Client: The target is a DUF3577 domain-containing protein from Eikenella, or possibly one domain of it: MSNQVQNVPAYFDLTADGVGFMNRPRVVQGKRGSEYFSCTIQALHGDADEKSRFDVRIVGGKAKELFAKLLEEFPDLLSSDYKRRPTVFVGFRVGDLRPVVFETNSKNDKNEPVKVNTPSIDARLLKFKFIKVNRQVWYTEKNDTQAPVSENAAA

The starting nanobody is: QVQLQESGGGLVQPGGSLRLSCSASGSIKYILAMGWYRQALGKQRELVANIYILGIEEYIDSVKGRFTISRDNAKNMVYLQMNSLKPEDTAVYFCNAVYLPGPYSAGEIDYWGQGTQVTVSS

A model of the two together, with the target as the first chain:
Amino acid sequence: MSNQVQNVPAYFDLTADGVGFMNRPRVVQGKRGSEYFSCTIQALHGDADEKSRFDVRIVGGKAKELFAKLLEEFPDLLSSDYKRRPTVFVGFRVGDLRPVVFETNSKNDKNEPVKVNTPSIDARLLKFKFIKVNRQVWYTEKNDTQAPVSENAAA
Amino acid sequence: QVQLQESGGGLVQPGGSLRLSCSASGSIKYILAMGWYRQALGKQRELVANIYILGIEEYIDSVKGRFTISRDNAKNMVYLQMNSLKPEDTAVYFCNAVYLPGPYSAGEIDYWGQGTQVTVSS
Repeated sequence: MSNQVQNVPAYFDLTADGVGFMNRPRVVQGKRGSEYFSCTIQALHGDADEKSRFDVRIVGGKAKELFAKLLEEFPDLLSSDYKRRPTVFVGFRVGDLRPVVFETNSKNDKNEPVKVNTPSIDARLLKFKFIKVNRQVWYTEKNDTQAPVSENAAA
Repeated sequence: QVQLQESGGGLVQPGGSLRLSCSASGSIKYILAMGWYRQALGKQRELVANIYILGIEEYIDSVKGRFTISRDNAKNMVYLQMNSLKPEDTAVYFCNAVYLPGPYSAGEIDYWGQGTQVTVSS
């Protein structure tokens, strides 16, 4: 029988695809004992060193599995010494994008405390397309054009 | 296509300093990182230092505290300040640029300069 019958979405959907540097991986305690994974992604803008900050909850089933495995294999990602943290670069898809503004504490040029508005995009991370750790491909979807690379430092 | 041109190599005594420079030209808008690799005679090429476009720096352990990488994004230049040089730092130093051919791809393309010789001898 045909598997070409498409599921019609029951809701309007807004997604984005991008690449960026992951930091602040964390396990968050939710209500009533539930846990979820969260992180920040500094997503790159085209041909410049501009970025957009995404604060995401990891919701995709495979994405959760990968995130848990990543933290297990690279515990230094959680180190308070950020010089010890490996560099993580990801390809990703997010959904449910919500612009947000946080007040954060900063200092003016006289070293006096001030409040500043810090923008971010709250979103749900649906999938990792790839994950690189210290430039080494750690995970890629099987339909990605690059096979995983396991050992060559020159790569 | 990305073209890389190094300069600043030479002969120096142990404890001395050199500053390597590398300029990038061509299709530079998708360069994710620039860095320096070195290859000593009879050895494989190894990473020395790398700087990502957002400013994250990486160093091989043997050069931490002695070498500093920096980047001028406006001029598409990368620099390697090498202090407290030792004979084991003797190598050909290659500039590297990491090019991401699509904005959503895992694939990277490495571009290389021709290399500049650094010799540390008494």

Where does it sit?

Consultant: Every structure and outcome here is a prediction, with no measurement behind it. Numbering is sequential along each chain, rather than by an antibody scheme. The site is mostly strands and loops. Binder CDR2 covers target Phe21, Leu44 and Thr87, while CDR1's Leu32 rests on target Phe21 and Phe89. CDR3 reaches target Phe89 and Phe130 and forms salt bridges with target Lys132 and Arg135.

Client: What happens with Leu54Arg/Glu58Gln in CDR2?

Consultant: This candidate is predicted to bind more weakly, with no reliable pose. Leu54 lies against target Phe21, Leu44, Asp49 and Lys51, and Glu58 hydrogen-bonds to target Thr87. Arginine may suit that partly hydrophobic patch poorly, though either mutation could be responsible. The starting design remains the current lead.

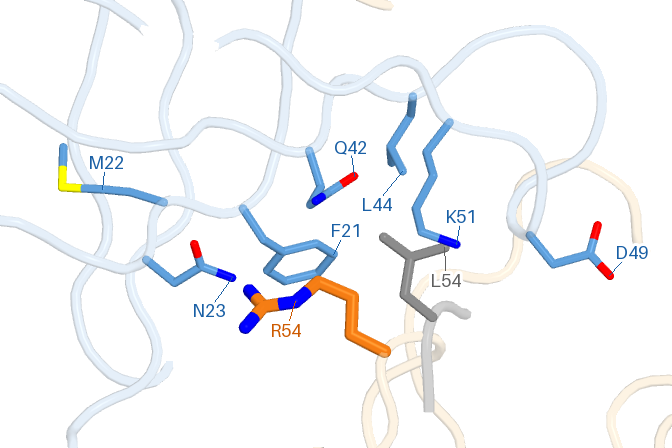
Leu54Arg near target Phe21, Leu44 and Lys51, with the old side chain gray, the new one orange and target residues blue. Only one of the repeated predictions is pictured each time, with dashes for its possible hydrogen bonds; the description keeps to bonds found in a majority of the models.

Client: And Val98Ala/Leu100His in CDR3?

Consultant: Predicted binding is about the same, so the lead stays. Alanine largely gives up valine's contact with target Arg135, which gains a hydrogen bond from binder Asn50. His100 keeps leucine's contact with target Phe89, adds Phe130 and hydrogen-bonds to Lys132, but binder Leu32 loses target Phe21. The gains and losses may cancel.

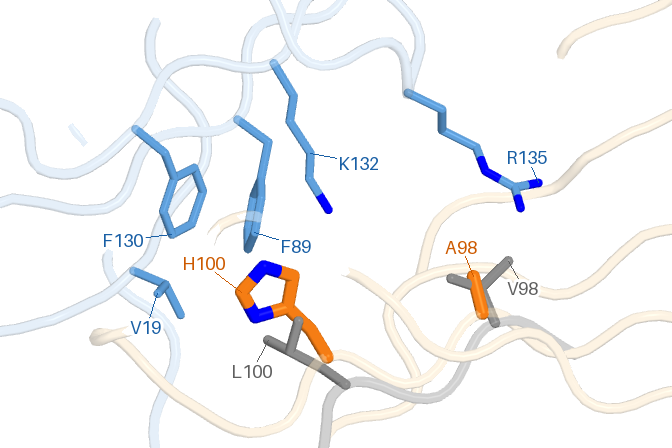
Val98Ala/Leu100His beside target Phe89, Phe130, Lys132 and Arg135.

Client: What about Ala106Pro, also in CDR3?

Consultant: It is predicted to bind more weakly and is set aside. Ala106 touches target Phe130 and makes a backbone hydrogen bond to target Lys132. Proline restricts the backbone, but without a dependable pose the cause is unclear.

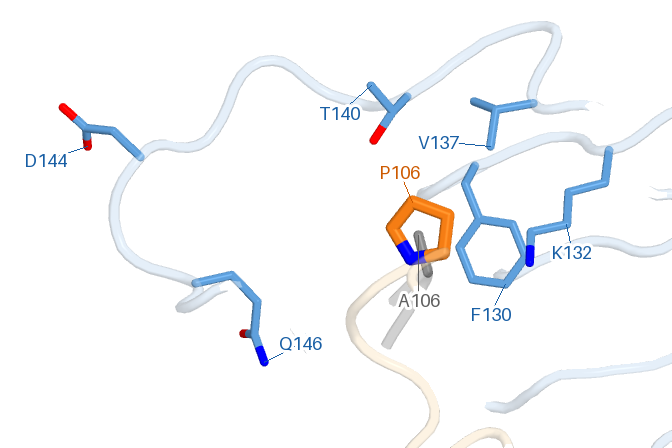
Ala106Pro near target Phe130, Lys132 and Val137.

Client: How does Ile56Lys/Tyr104Phe fare?

Consultant: The pair is predicted to bind more tightly and becomes the current lead. In CDR2, Lys56 trades isoleucine's packing on target Phe21 and Thr87 for hydrogen bonds to Thr87 and the Arg85 backbone. In CDR3, Phe104 keeps tyrosine's contact with target Asp17 but not Gly18. The hydrogen bonds plausibly help, although this candidate cannot separate the mutations.

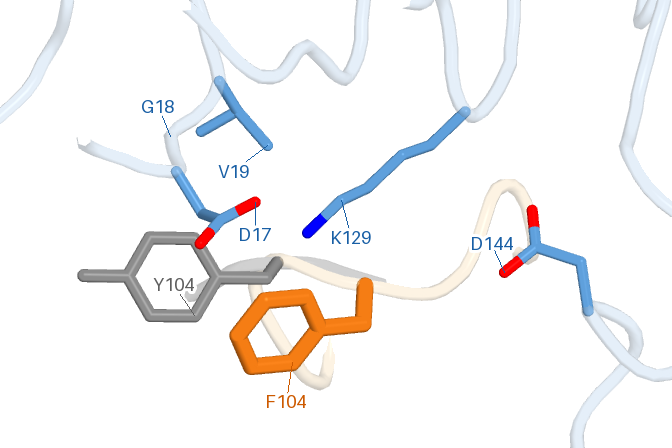
Tyr104Phe beside target Asp17 and Gly18.

Client: And Leu54Asn/Ala106Pro on that lead?

Consultant: It is expected to bind more weakly, so neither is kept. Asn54 retains only target Phe21, losing Leu44, Asp49 and Lys51, while binder Ile53 exchanges target Asp49 for Phe21. Pro106 preserves alanine's contacts and adds target Val137. The lost coverage at 54 looks the likelier cost.

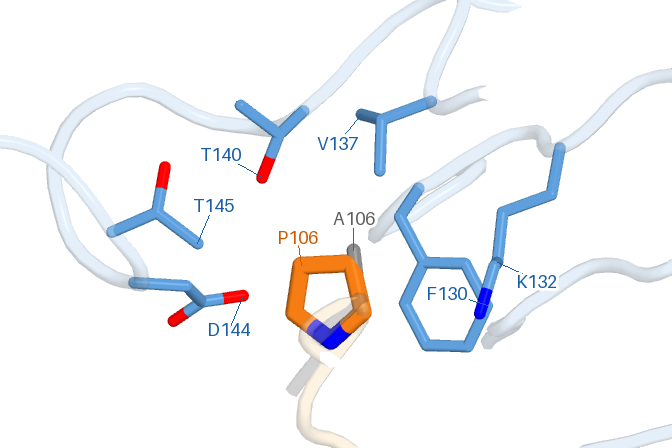
Ala106Pro with target Phe130, Lys132 and Val137.

Client: What about Ala106Trp/Asp110Tyr in CDR3?

Consultant: The prediction is much weaker binding, with no trustworthy pose, and the lead stands. Tryptophan may crowd the spot where alanine meets target Phe130 and Lys132, and neutral tyrosine cannot replace Asp110's salt bridge to target Arg135.

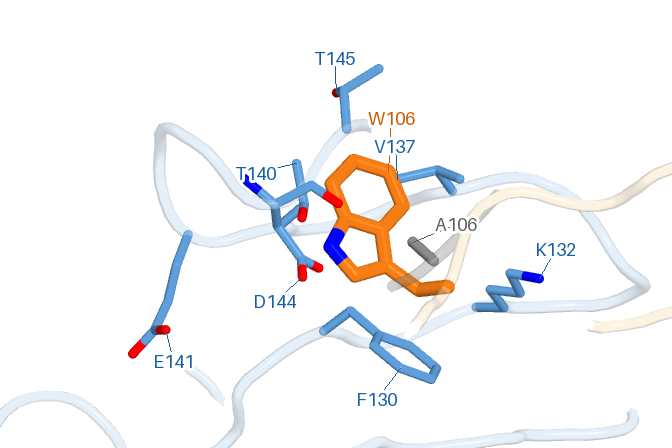
Ala106Trp, overlaid on the earlier design's pose, near target Phe130, Lys132 and Val137.

Client: And Val98Ala/Ala106Pro?

Consultant: This candidate is predicted to bind more tightly and takes the lead. Pro106 packs against target Phe130, Lys132 and Val137 and keeps the backbone hydrogen bond, which its carbonyl can still accept. Ala98 only grazes target Arg135, perhaps making room for the hydrogen bond from binder Asn50 that appears again. Binder Ile53 also gains target Phe21. Since proline alone hurts the starting design, its value seems to depend on the surrounding sequence.

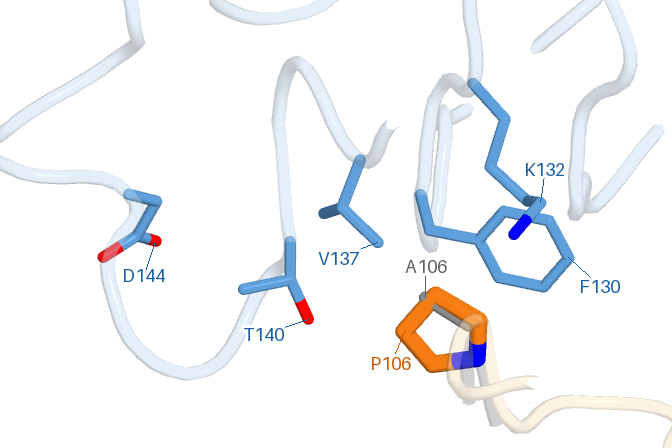
Ala106Pro among target Phe130, Lys132, Val137 and Thr140.

Client: What does Met34Val/Leu54Asn do?

Consultant: It is predicted to bind more weakly and is dropped. CDR1 position 34 makes no consistent target contact either way, while Asn54 again keeps only target Phe21. The pose moves, with binder Ala33 gaining packing on target Arg135 and binder Glu108 losing it. A shorter, polar residue probably covers leucine's patch poorly.

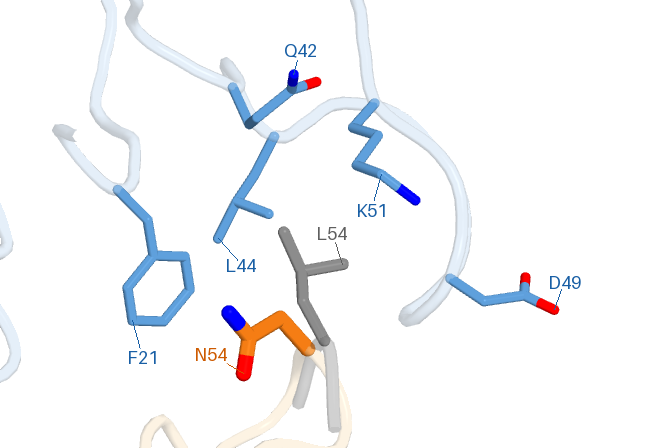
Leu54Asn near target Phe21, Leu44, Asp49 and Lys51.

Client: And Pro101Ala in CDR3?

Consultant: Tighter binding is predicted, making this the current lead. Neither residue consistently touches the target, so contacts do not explain the gain. Alanine might let the loop settle more easily.

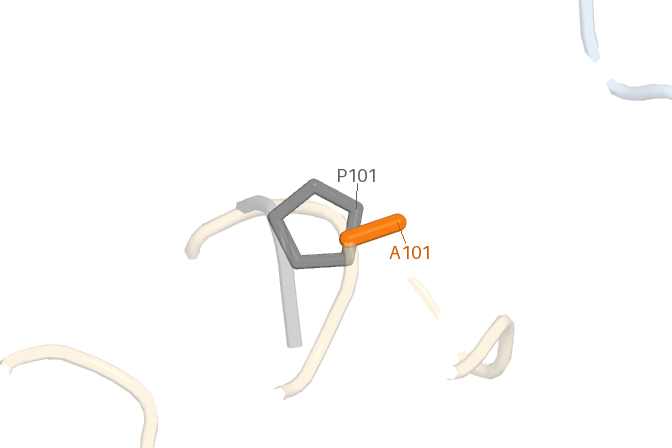
Pro101Ala, with no target residue close enough to be drawn.

Client: How about Tyr52Arg/Pro106Gly?

Consultant: That pair is expected to bind far more weakly, has no convincing pose and is discarded. CDR2's Tyr52 spans target Phe21, Thr87 and Arg135, so arginine would bring a like charge near Arg135. Glycine removes the ring lying on target Phe130 and Val137 and may loosen CDR3.

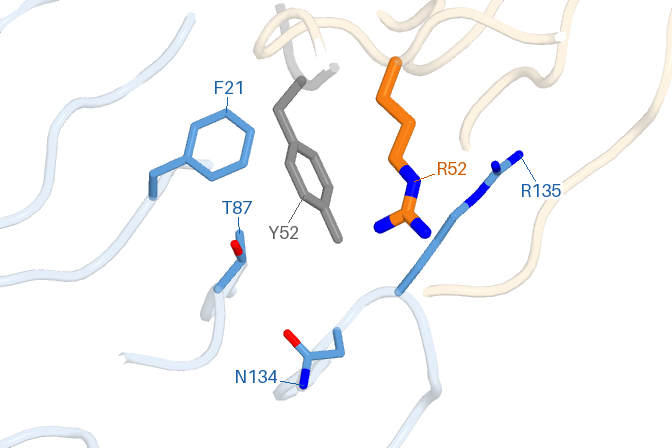
Tyr52Arg beside target Phe21, Thr87 and Arg135.

Client: And Ala98Val/Leu100Asp?

Consultant: Predicted binding is much weaker and the pose uncertain, so the lead holds. Valine restores bulk near target Arg135, but earlier leads accommodate it. I suspect Asp100 more, as it puts a charge where leucine meets the hydrophobic ring of target Phe89.

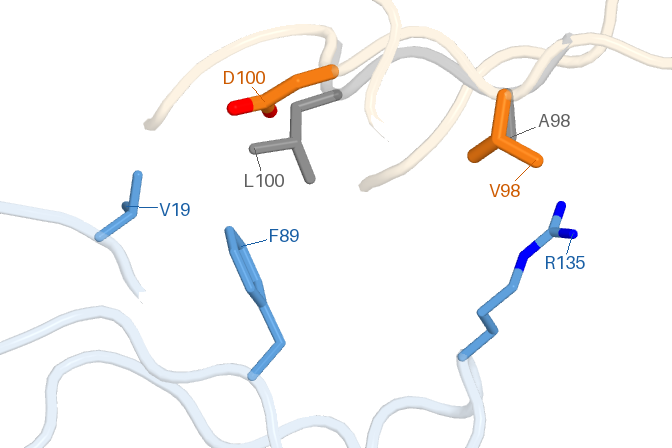
Ala98Val/Leu100Asp, overlaid on the earlier design's pose, near target Val19, Phe89 and Arg135.

Client: What about the reversion Lys56Ile?

Consultant: It is predicted to bind more weakly, so lysine stays. Isoleucine regains packing on target Phe21 and Thr87 but forfeits the hydrogen bonds to Thr87 and the Arg85 backbone. The pose also shifts, and binder Glu108 stops packing on target Arg135. This single mutation suggests that hydrogen bonding is worth more here than hydrophobic contact.

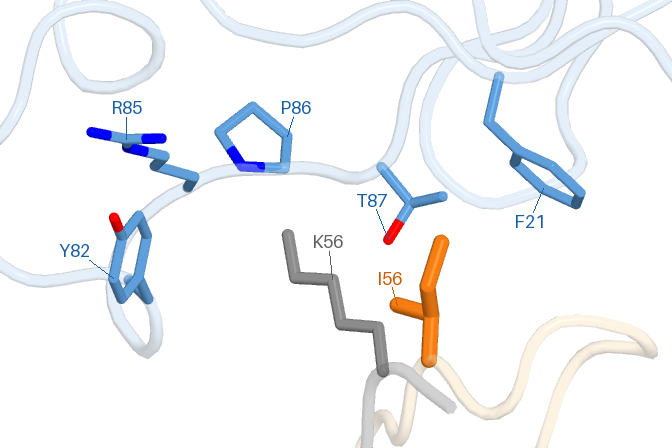
Lys56Ile near target Phe21, Arg85 and Thr87.

Client: And Asn50Gln/Leu100Tyr?

Consultant: The candidate is predicted to bind more tightly and becomes the current lead. CDR2's Gln50 keeps asparagine's hydrogen bond to target Arg135. Where leucine meets only target Phe89, Tyr100 also reaches Val19 and Leu44 and hydrogen-bonds to the Gly46 backbone. Binder Tyr30 gains packing and a backbone hydrogen bond with that glycine too. Binder Phe104 moves from target Gly18 to Lys129, and binder Leu54 loses target Asp49. Tyrosine's ring and hydroxyl plausibly drive the gain, but it is not tested alone.

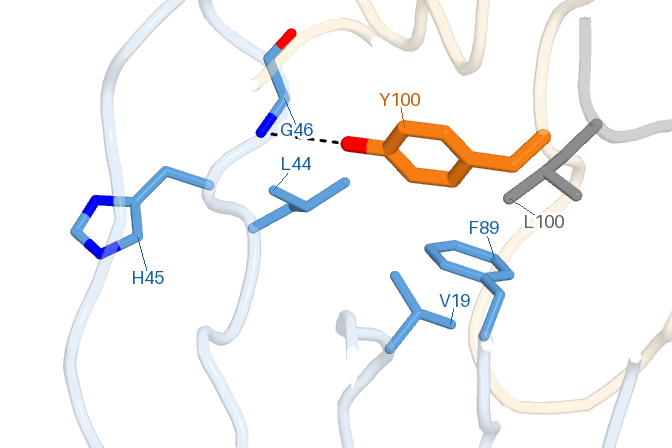
Leu100Tyr beside target Val19, Leu44, Gly46 and Phe89.

Client: What does Leu54Tyr/Pro106Asp give?

Consultant: Far weaker predicted binding, without a reliable pose, so neither is adopted. Tyrosine may be too large for leucine's place against target Phe21, Leu44 and Lys51. Aspartate, despite nearby target Lys132, is probably a poor substitute for proline against target Phe130 and Val137.

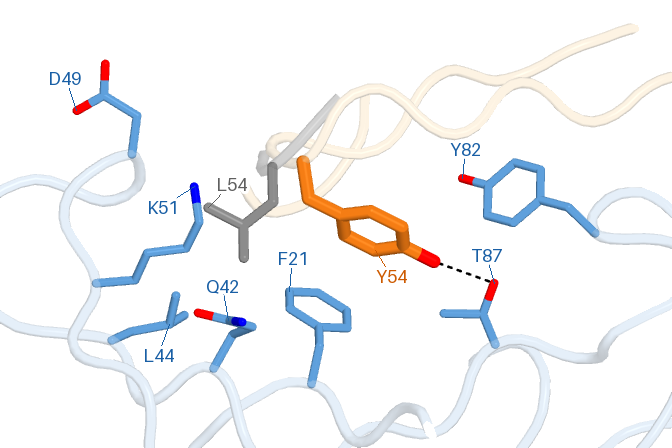
Leu54Tyr near target Phe21, Leu44 and Lys51.

Client: And Leu32Arg/Asp110Ile?

Consultant: This one is expected to bind much more weakly, also lacks a credible pose and is rejected. Arginine puts a charge where Leu32 meets target Phe21 and Phe89, while isoleucine cannot form the salt bridge to target Arg135. Either mismatch could account for it.

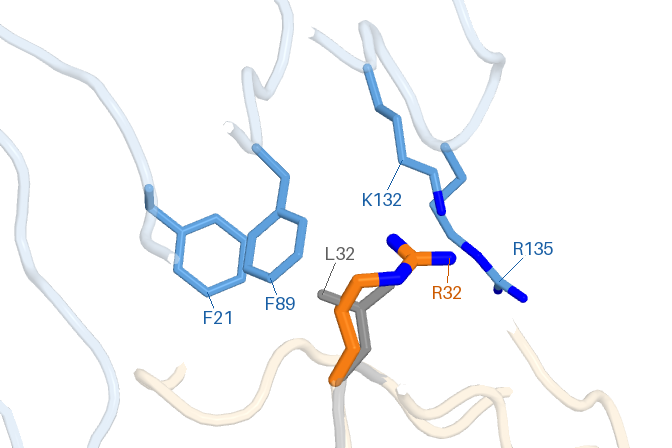
Leu32Arg, overlaid on the earlier design's pose, near target Phe21 and Phe89.

Client: How does Tyr30Trp/Glu58Asp compare?

Consultant: Weaker binding is predicted, leaving the lead unchanged. In CDR1, Trp30 loses tyrosine's hold on target Gly46, and the shorter Asp58 scarcely reaches glutamate's partner, target Thr87. Binder Tyr100 loses target Leu44 and its Gly46 hydrogen bond, and binder Leu32 loses target Phe21. Added contacts from binder Leu54 and Phe104 apparently do not compensate.

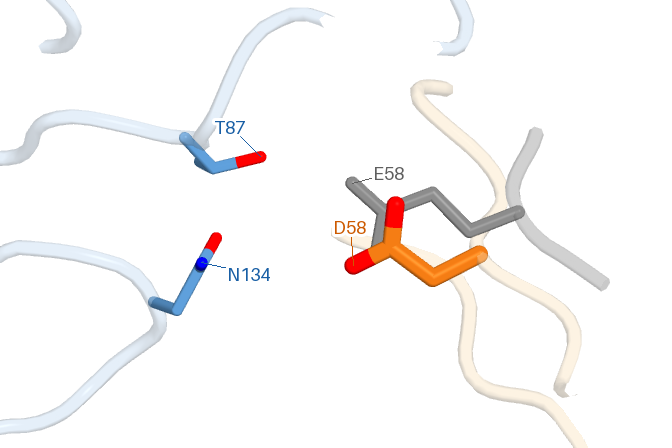
Glu58Asp beside target Thr87 and Asn134.

Client: And Tyr52Leu/Lys56Tyr?

Consultant: It is predicted to bind far more weakly, with no dependable pose, and is not kept. Leucine lacks the ring spanning target Phe21, Thr87 and Arg135, and tyrosine may not reproduce lysine's hydrogen bonds to target Arg85 and Thr87.

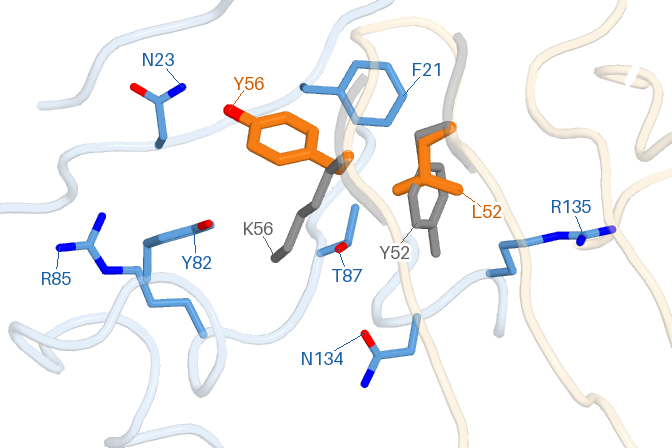
Tyr52Leu/Lys56Tyr, overlaid on the earlier design's pose, near target Phe21, Arg85, Thr87 and Arg135.

Client: What about Ala33Val/Ser105Phe?

Consultant: The pair is expected to bind more weakly, so the lead remains. CDR1's Val33 packs against target Arg135, which alanine only brushes, while CDR3's Phe105 loses serine's faint contact with target Phe130. Binder Tyr100 gains Phe130 but loses target Leu44, and both it and binder Tyr30 lose their hydrogen bonds to target Gly46. The added bulk may disturb that anchorage indirectly.

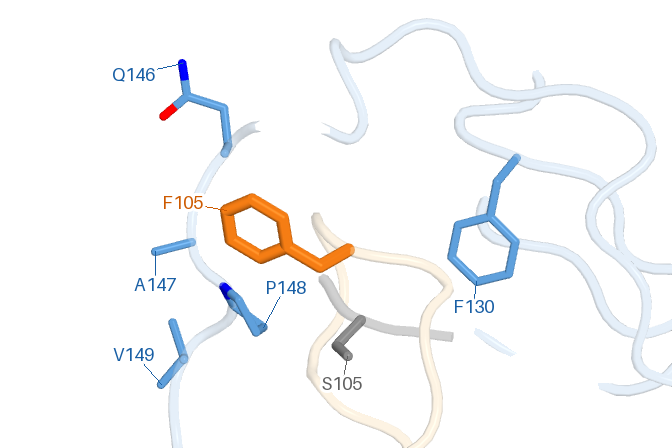
Ser105Phe near target Phe130, Gln146 and Pro148.

Client: Which design comes out best overall?

Consultant: The one carrying Asn50Gln/Ile56Lys/Val98Ala/Leu100Tyr/Pro101Ala/Tyr104Phe/Ala106Pro. It has a confidently modelled interface and is predicted to bind far more tightly than the start. Its sequence is: QVQLQESGGGLVQPGGSLRLSCSASGSIKYILAMGWYRQALGKQRELVAQIYILGKEEYIDSVKGRFTISRDNAKNMVYLQMNSLKPEDTAVYFCNAAYYAGPFSPGEIDYWGQGTQVTVSS

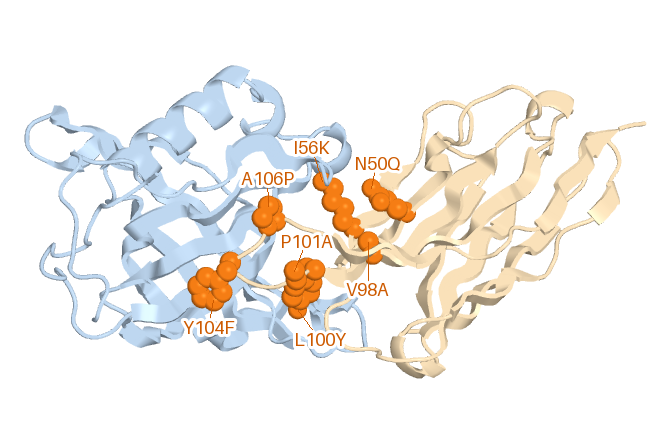
The whole final complex, with the target pale blue, the binder pale orange and side chains that differ from the start as orange spheres.

Client: So what does this target want from a binder?

Consultant: The predictions favor hydrophobic coverage of target Phe21, Leu44 and Phe89, supplied by binder Leu32, Tyr52, Ile53, Leu54 and Tyr100. Around that patch they favor hydrogen bonds: binder Tyr30 and Tyr100 to the target Gly46 backbone, binder Lys56 to the target Arg85 backbone and Thr87, and binder Glu58 to Thr87. Target Lys132 and Arg135 suit acidic partners, binder Glu108 and Asp110, with Gln50 also bonding to Arg135. They favor binder Ala101, and compact Pro106 against target Phe130 and Val137 when Ala98 accompanies it.

They disfavor charge at binder positions 32, 52 and 100, replacing Leu54 or Asp110, shortening Glu58, a bulky, acidic or glycine residue at 106, and changes that loosen the hold on target Gly46. Those cautions come from paired mutations, so each individual position's share remains an inference.